Recognition of a DUF7344 domain by a nanobody

The target is a DUF7344 domain-containing protein from Natrialbaceae, possibly a single domain of it, and the binder is a 115-residue nanobody. All structures here are predictions, and every effect on binding is computed from them rather than measured.

Target sequence: MVFRCIWDMLDEIMAALANGHRRQLLVALLEHNPQEAVQTPEGVRVDGEQLANLQVEMYHNHLPRLEEAGFITWDREQHVVERGPQFEQIKPVLEVFEENANELPVDWP

Starting design: QLQLVESGGGLVQAGGSMRLSCAASRNIRLPIVGWHRQAPGKQRELVAKILDGSTVYADSVKGRFTISRDNTKNTVYLQMNSLKVEDTAVYYCAAGVWVFSDSYWGQGTQVTVSS

Residues are numbered sequentially along each chain, without an antibody numbering scheme. The starting design lies backbone to backbone with the target along CDR2 and the adjoining framework, where binder Thr55, Tyr57 and Asp59 hydrogen-bond to target Asp47, Arg45 and Gly43. In CDR3, Trp98 rests against target Leu25 and Met58, Phe100 covers the target loop around Val38 and Pro41, and Ser101 and Ser103 hydrogen-bond to target Glu36 and Gln35. In CDR1, Pro31 meets target Gln24 and Arg29 reaches the backbone of target Trp108.

Trial 1. Upon Y57D, the complex is predicted to form more readily. Aspartate keeps the backbone hydrogen bond that tyrosine makes with target Arg45, and its negative charge may suit that arginine, although no salt bridge appears. Elsewhere CDR1 gains contacts with target Gln24, Leu54 and Asp107, while binder Trp98 gives up those with target Leu25 and Glu36. Y57D is carried forward.

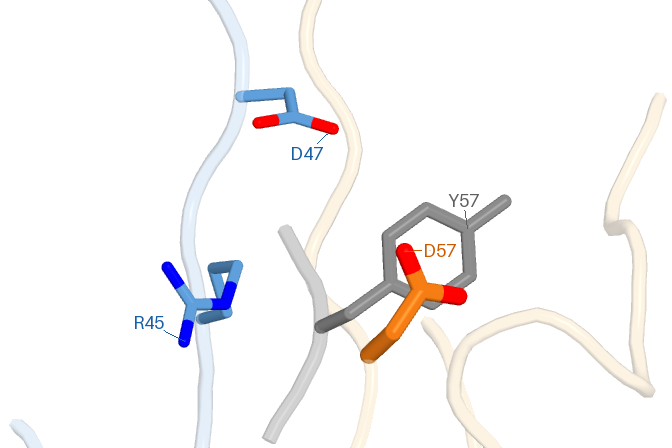
Y57D beside target Arg45 and Asp47, with the old side chain in gray, the new one in orange and target residues in blue. Dashes in these pictures mark polar contacts in a single prediction; the description keeps to bonds found in a majority of the models.

Trial 2. With F100Q on the binder, predicted affinity falls far below that of the running best. Phe100 spreads across target Val38, Gln39, Thr40, Pro41 and Val44, whereas the glutamine variant cannot be placed reliably on the target. Lost packing may contribute, but without a dependable structure the cause remains open.

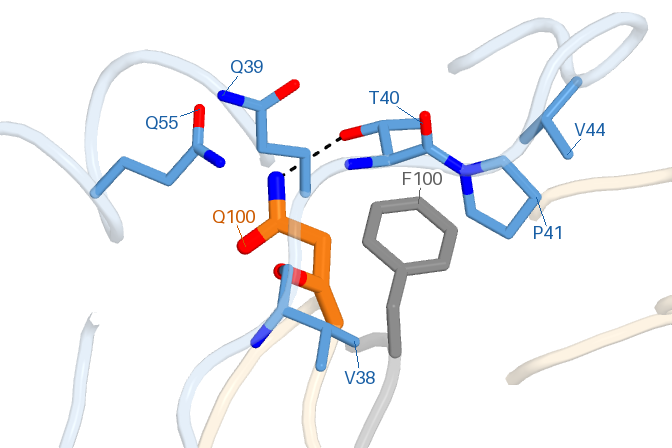
F100Q with target Val38 to Pro41, Val44 and Gln55.

Trial 3. The computed affinity of the S101I variant, set against the running best, comes out behind. Ser101 hydrogen-bonds to the backbone of target Glu36; isoleucine lacks that bond and leans on target Ala37 instead. Nonpolar contact seems a poor exchange for a small polar residue that satisfies the target's backbone.

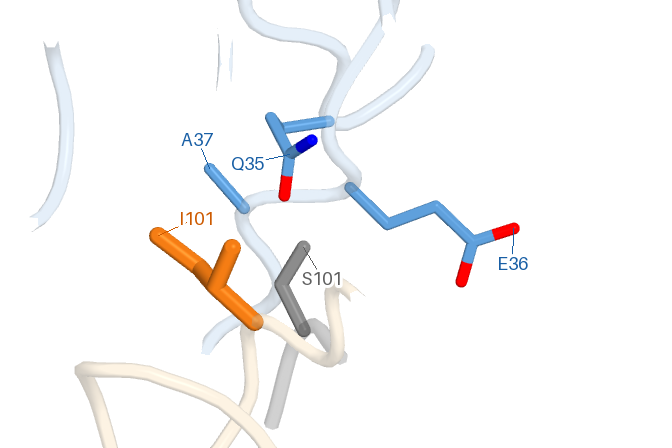
S101I with target Gln35, Glu36 and Ala37, the old binder laid onto the new pose.

Trial 4. With F100V and Y104G, the binder is expected to hold the target far less avidly. Both substitutions remove an aromatic ring, one from the target's Val38 to Pro41 loop and the other from target Glu31, to which Tyr104 also hydrogen-bonds. No trustworthy pose emerges, and the loss cannot be divided between the two.

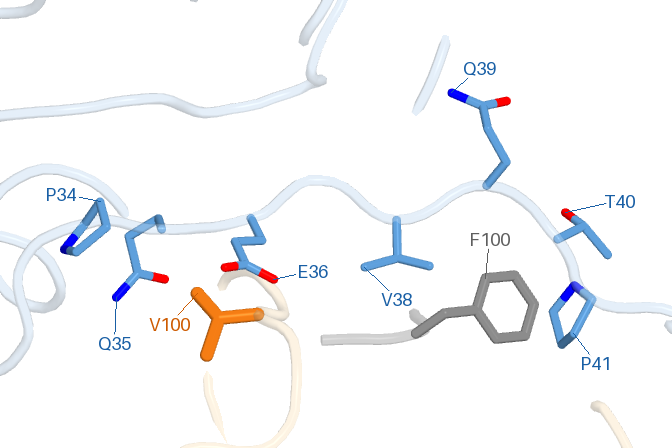
F100V with target Pro34 to Glu36 and Val38 to Pro41, the variant laid onto the earlier design's pose.

Trial 5. Upon R26N, the modelled complex forms less readily. Arg26 only grazes target Glu98 and Ala101, and asparagine has no lasting contact at all. The binder also loses some packing against target Leu54 and Asp107. Because charges attract at a distance, arginine may help near this acidic surface even without a close partner.

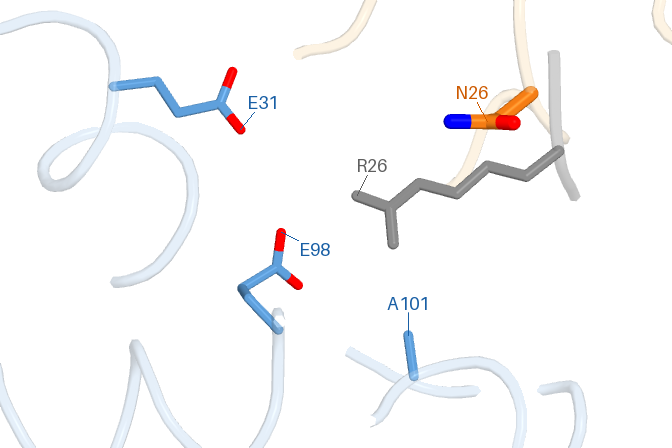
R26N with target Glu31, Glu98 and Ala101.

Trial 6. With L30F and G53N on the binder, predicted affinity rises relative to the running best. Phe30 retains leucine's contact with target Gln24 and extends to target Gly20, whose lack of a side chain plausibly leaves room for a flat ring. Asn53, like the glycine before it, only brushes target Gln50. Neither substitution is tested alone, so the gain belongs to the pair, and both are carried forward.

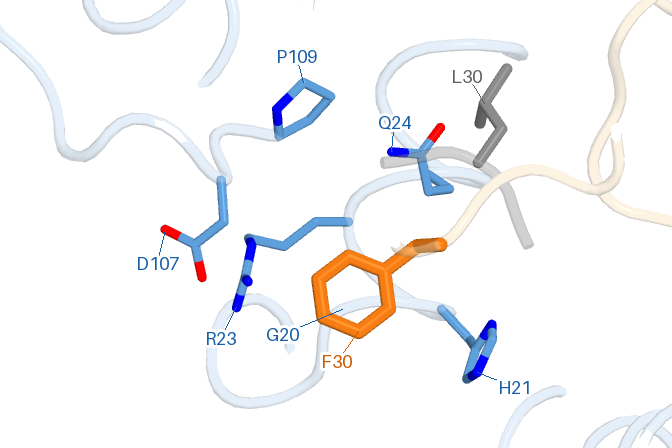
L30F with target Gly20, His21, Arg23, Gln24, Asp107 and Pro109, the old binder laid onto the new pose.

Trial 7. The computed affinity of the S101V variant comes out far behind that of the running best. Valine touches target Glu36 and Val38 but forfeits serine's hydrogen bond to the Glu36 backbone. Two branched hydrocarbon side chains have now lost this bond and fared worse, which suggests that it matters more than added packing.

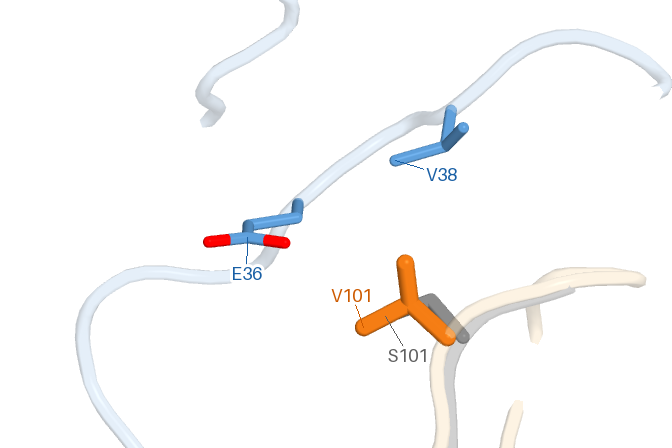
S101V with target Glu36 and Val38.

Trial 8. With S54G, the binder is predicted to bind much less avidly. Ser54 hydrogen-bonds to the backbone of target Asp47, Gly48 and Leu51, where a strand turns into a helix; glycine merely skims target Asp47 and Gln50. Backbone groups at the start of a helix often lack partners, and the serine hydroxyl probably supplies one.

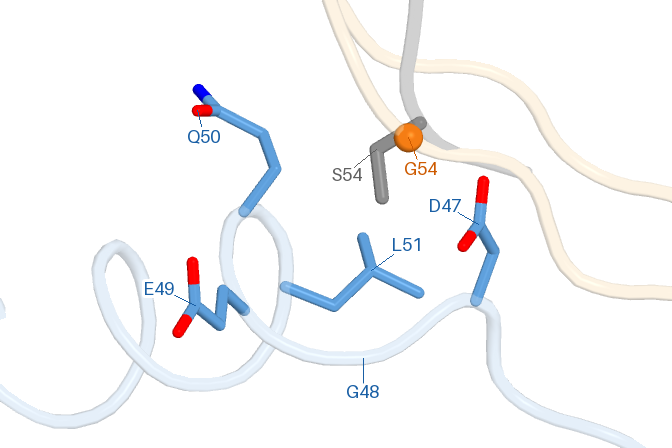
S54G with target Asp47 to Leu51.

Trial 9. Upon R26I, the complex is expected to form less readily. In the running best, Arg26 now makes a salt bridge with target Glu98, while isoleucine finds no steady partner. Binder Arg29 takes up salt bridges with target Glu31 and Glu98, but CDR3 sheds several contacts. As with R26N, the result points to a role for positive charge at position 26.

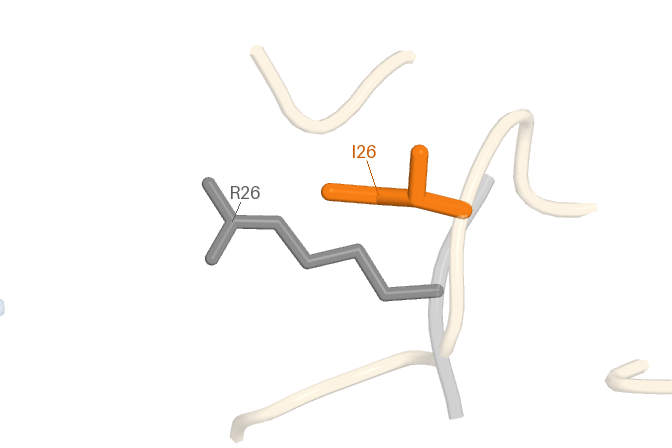
R26I, the old binder laid onto the new pose, with no target residue close enough to be drawn.

Trial 10. With V99L on the binder, modelled affinity drops sharply relative to the running best. Val99 fits against target Leu51 and Gln55, and leucine keeps only the former. Binder Ser101 and Ser103 also lose contacts, with target Val38 and His32 respectively. The longer, differently branched side chain may unsettle the seating of CDR3.

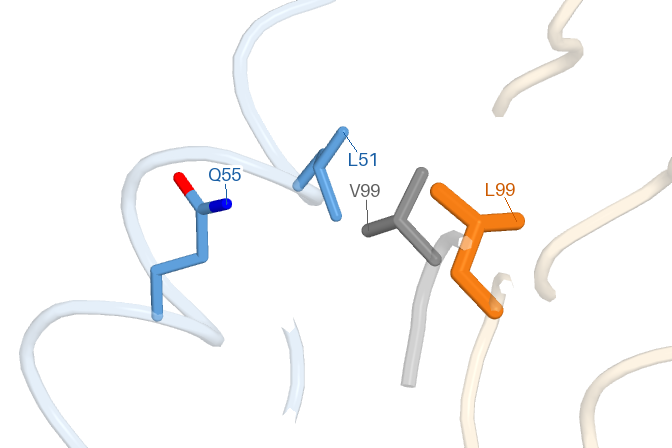
V99L with target Leu51 and Gln55.

Trial 11. The predicted affinity of the S103R variant, set against the running best, comes out far behind. Ser103 hydrogen-bonds to target Gln35 and, through its backbone, to target His32. Arginine trades these for a salt bridge with target Glu31, and the pose shifts, breaking CDR1 contacts that include the bridge from Arg26 to target Glu98. The new ion pair apparently cannot repay the wider disturbance.

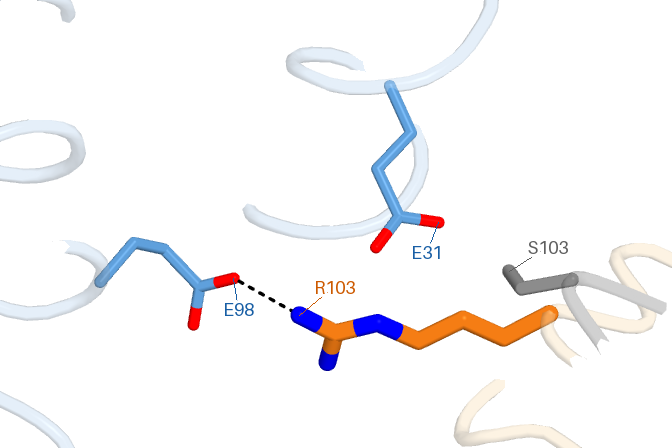
S103R with target Glu31 and Glu98, the old binder laid onto the new pose.

Trial 12. With S54Y and Y104M, the binder is expected to bind far less avidly. Tyrosine is probably too bulky for the niche that Ser54 occupies by target Gly48, and methionine cannot reproduce the hydrogen bond from Tyr104 to target Glu31. The variant has no dependable placement, and either substitution, or both, could be responsible.

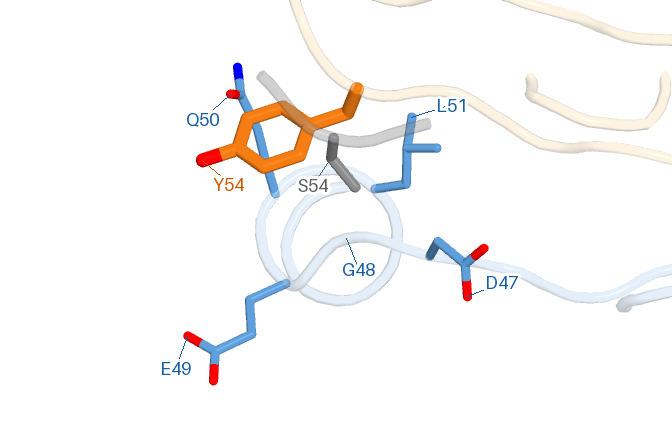
S54Y with target Asp47 to Leu51.

Trial 13. Upon P31L, the complex is predicted to form more readily. Leucine lies against target Gln24 as proline does, so the contacts that change are elsewhere. Binder Phe30 leaves Gln24 and gains a backbone hydrogen bond to target His21, binder Leu51 also reaches His21, and binder Leu46 meets target Val44. Lifting proline's constraint on the backbone may let CDR1 settle more closely. P31L is carried forward.

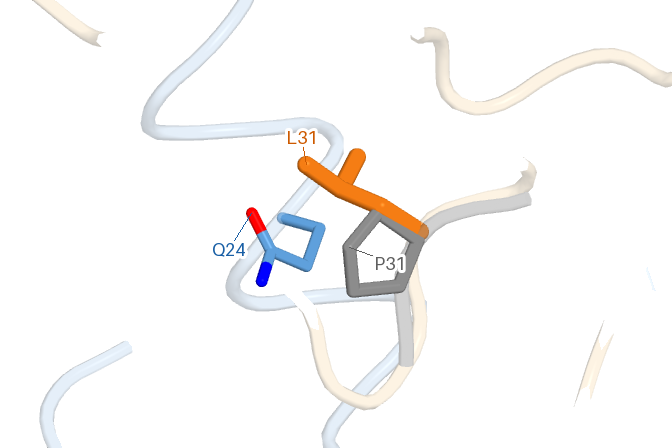
P31L with target Gln24.

Trial 14. With F100E on the binder, computed affinity roughly matches that of the running best, which keeps Phe100. Glutamate retains only target Val38 and Pro41 from the ring's footprint, while binder Trp98 and Ser101 gain packing against target Glu36. An aromatic ring thus appears dispensable in this background. The contacts do not explain why glutamate is tolerated when glutamine, in an earlier design, is not.

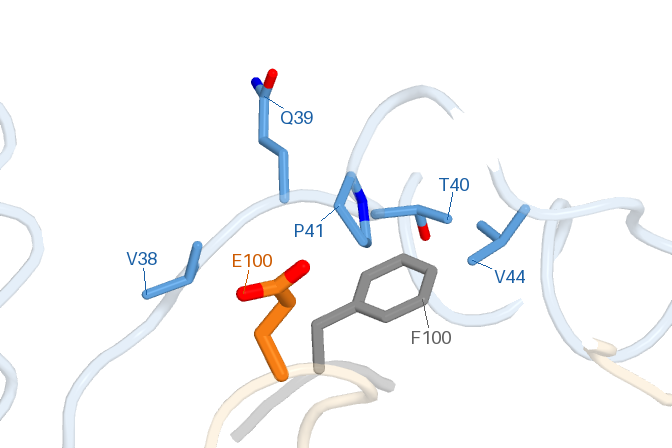
F100E with target Val38 to Pro41 and Val44.

Trial 15. The modelled affinity of the R29S variant comes out about even with the running best. Both residues hydrogen-bond to target Gln24 through their own backbone, which would explain why side-chain length and charge count for little here. The substitution is not kept.

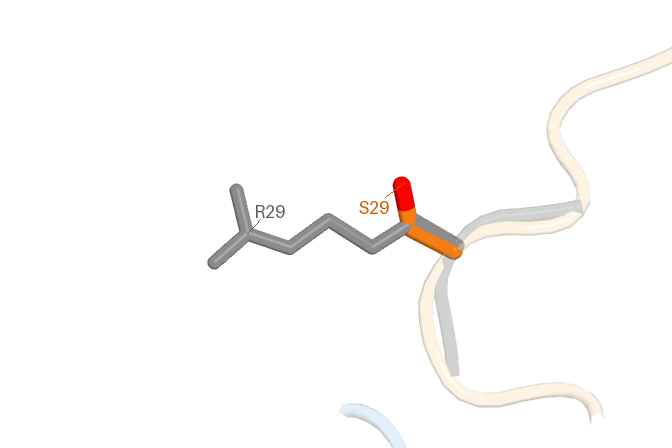
R29S, with no target residue close enough to be drawn.

Trial 16. With T55S, the binder is predicted to bind much as before. Thr55 pairs its backbone with that of target Asp47, whereas serine makes only glancing contact with target Gly48 and Leu51. The neighbouring backbone bonds may be enough to hold this segment in place. The running best retains threonine.

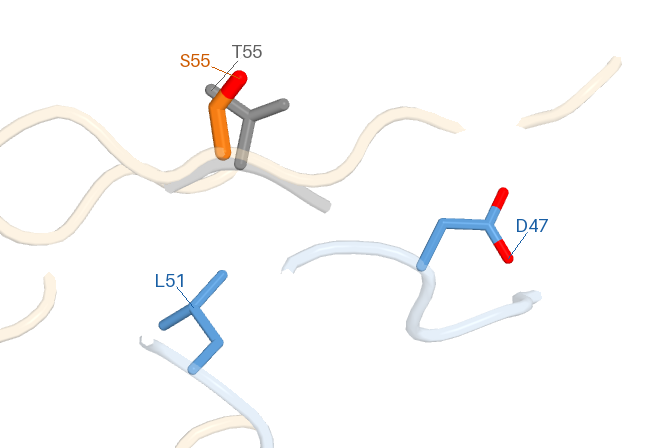
T55S with target Asp47 and Leu51.

Trial 17. Upon L31Y and D52Q, the modelled complex forms far less readily. Each new residue keeps its predecessor's partner and adds a hydrogen bond, Tyr31 through its backbone to target Gln24, and Gln52 to target Gln50. However, binder Arg29 comes close to the like charge of target Arg23, and binder Arg26 loses a salt bridge with target Glu31. These electrostatic costs may outweigh the added bonds, though neither substitution can be singled out.

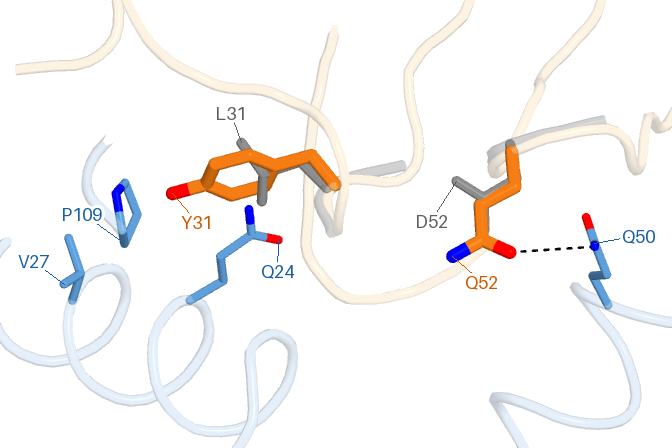
L31Y and D52Q with target Gln24, Val27, Gln50 and Pro109.

Trial 18. With F100L and Y104A on the binder, predicted affinity decreases relative to the running best. Of the surface that Phe100 covers, leucine reaches only target Pro41, and alanine abandons the hold of Tyr104 on target Glu31 and His32. The tolerance of F100E casts suspicion on the missing tyrosine, but no variant isolates it.

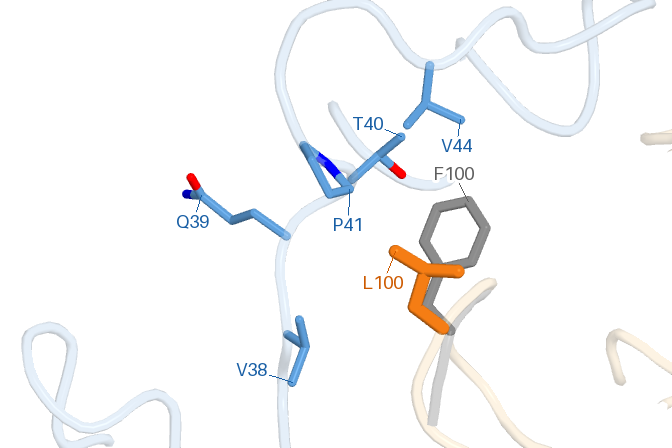
F100L with target Val38 to Pro41 and Val44.

Trial 19. The computed affinity of the variant with I32L and W98F, set against the running best, comes out about even. Leu32 touches target Leu51 and Leu54 just as isoleucine does. Phe98 shares tryptophan's contacts with target Ala37, Met58 and Leu63, and exchanges Val81 for Leu25, Glu36 and Tyr59. These largely nonpolar sites seem to accept similar side chains, at least in combination. Neither substitution is kept.

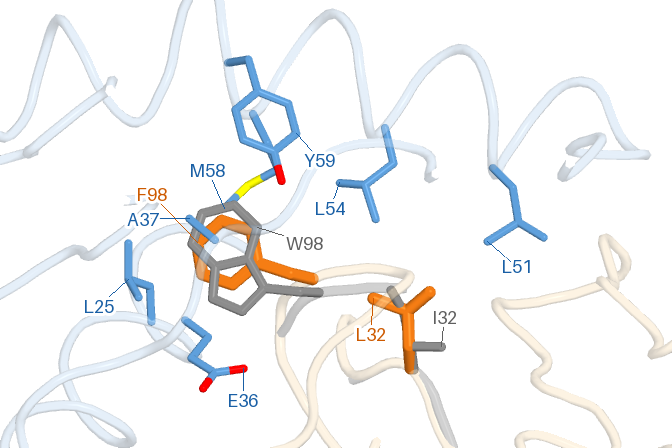
W98F and I32L with target Leu25, Glu36, Ala37, Leu51, Leu54, Met58 and Tyr59.

The best design overall is that of trial 13, which carries L30F, P31L, G53N and Y57D. It is predicted to bind far better than the starting design, although confidence in its modelled interface is moderate.

Final design: QLQLVESGGGLVQAGGSMRLSCAASRNIRFLIVGWHRQAPGKQRELVAKILDNSTVDADSVKGRFTISRDNTKNTVYLQMNSLKVEDTAVYYCAAGVWVFSDSYWGQGTQVTVSS

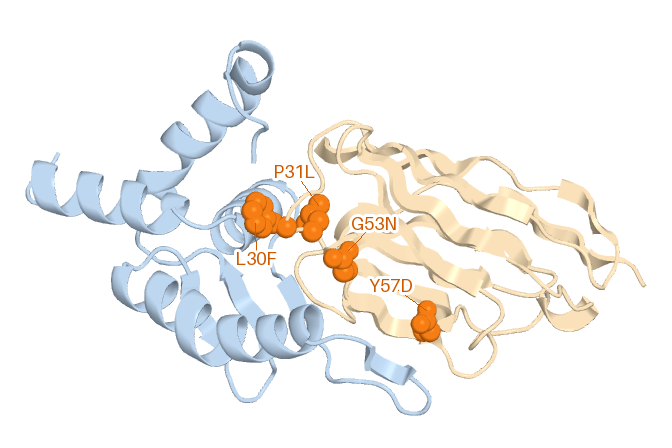
The whole final complex, with the target in pale blue, the binder in pale orange and the side chains that differ from the start as orange spheres.

The predictions favor a binder that satisfies this target's exposed backbone and nearby polar groups with small polar residues. Binder Ser54 serves the helix entry around target Gly48, Ser101 the backbone of target Glu36, and Ser103 target His32 and Gln35; every replacement tried at these positions fares worse. Backbone pairing along target Gly43 to Asp47 extends the interface, with aspartate preferred to tyrosine at binder position 57, opposite target Arg45. At binder position 26, arginine is favored, facing target Glu31 and Glu98.

For packing, the predictions favor valine over leucine at binder position 99, leucine over proline at 31, and Phe30 together with Asn53. An aromatic residue at 98 and an aliphatic one at 32 cover the nonpolar surface around target Met58 and Leu54. Position 100 accepts phenylalanine or glutamate, and positions 29 and 55 tolerate serine. Tyr104 is prudent to keep, although it is only ever replaced alongside another residue. The changes to avoid are branched hydrocarbon at 101, glycine at 54, arginine at 103, glutamine at 100, loss of the charge at 26, and Tyr31 combined with Gln52, a pair that adds local hydrogen bonds but disturbs the surrounding charges.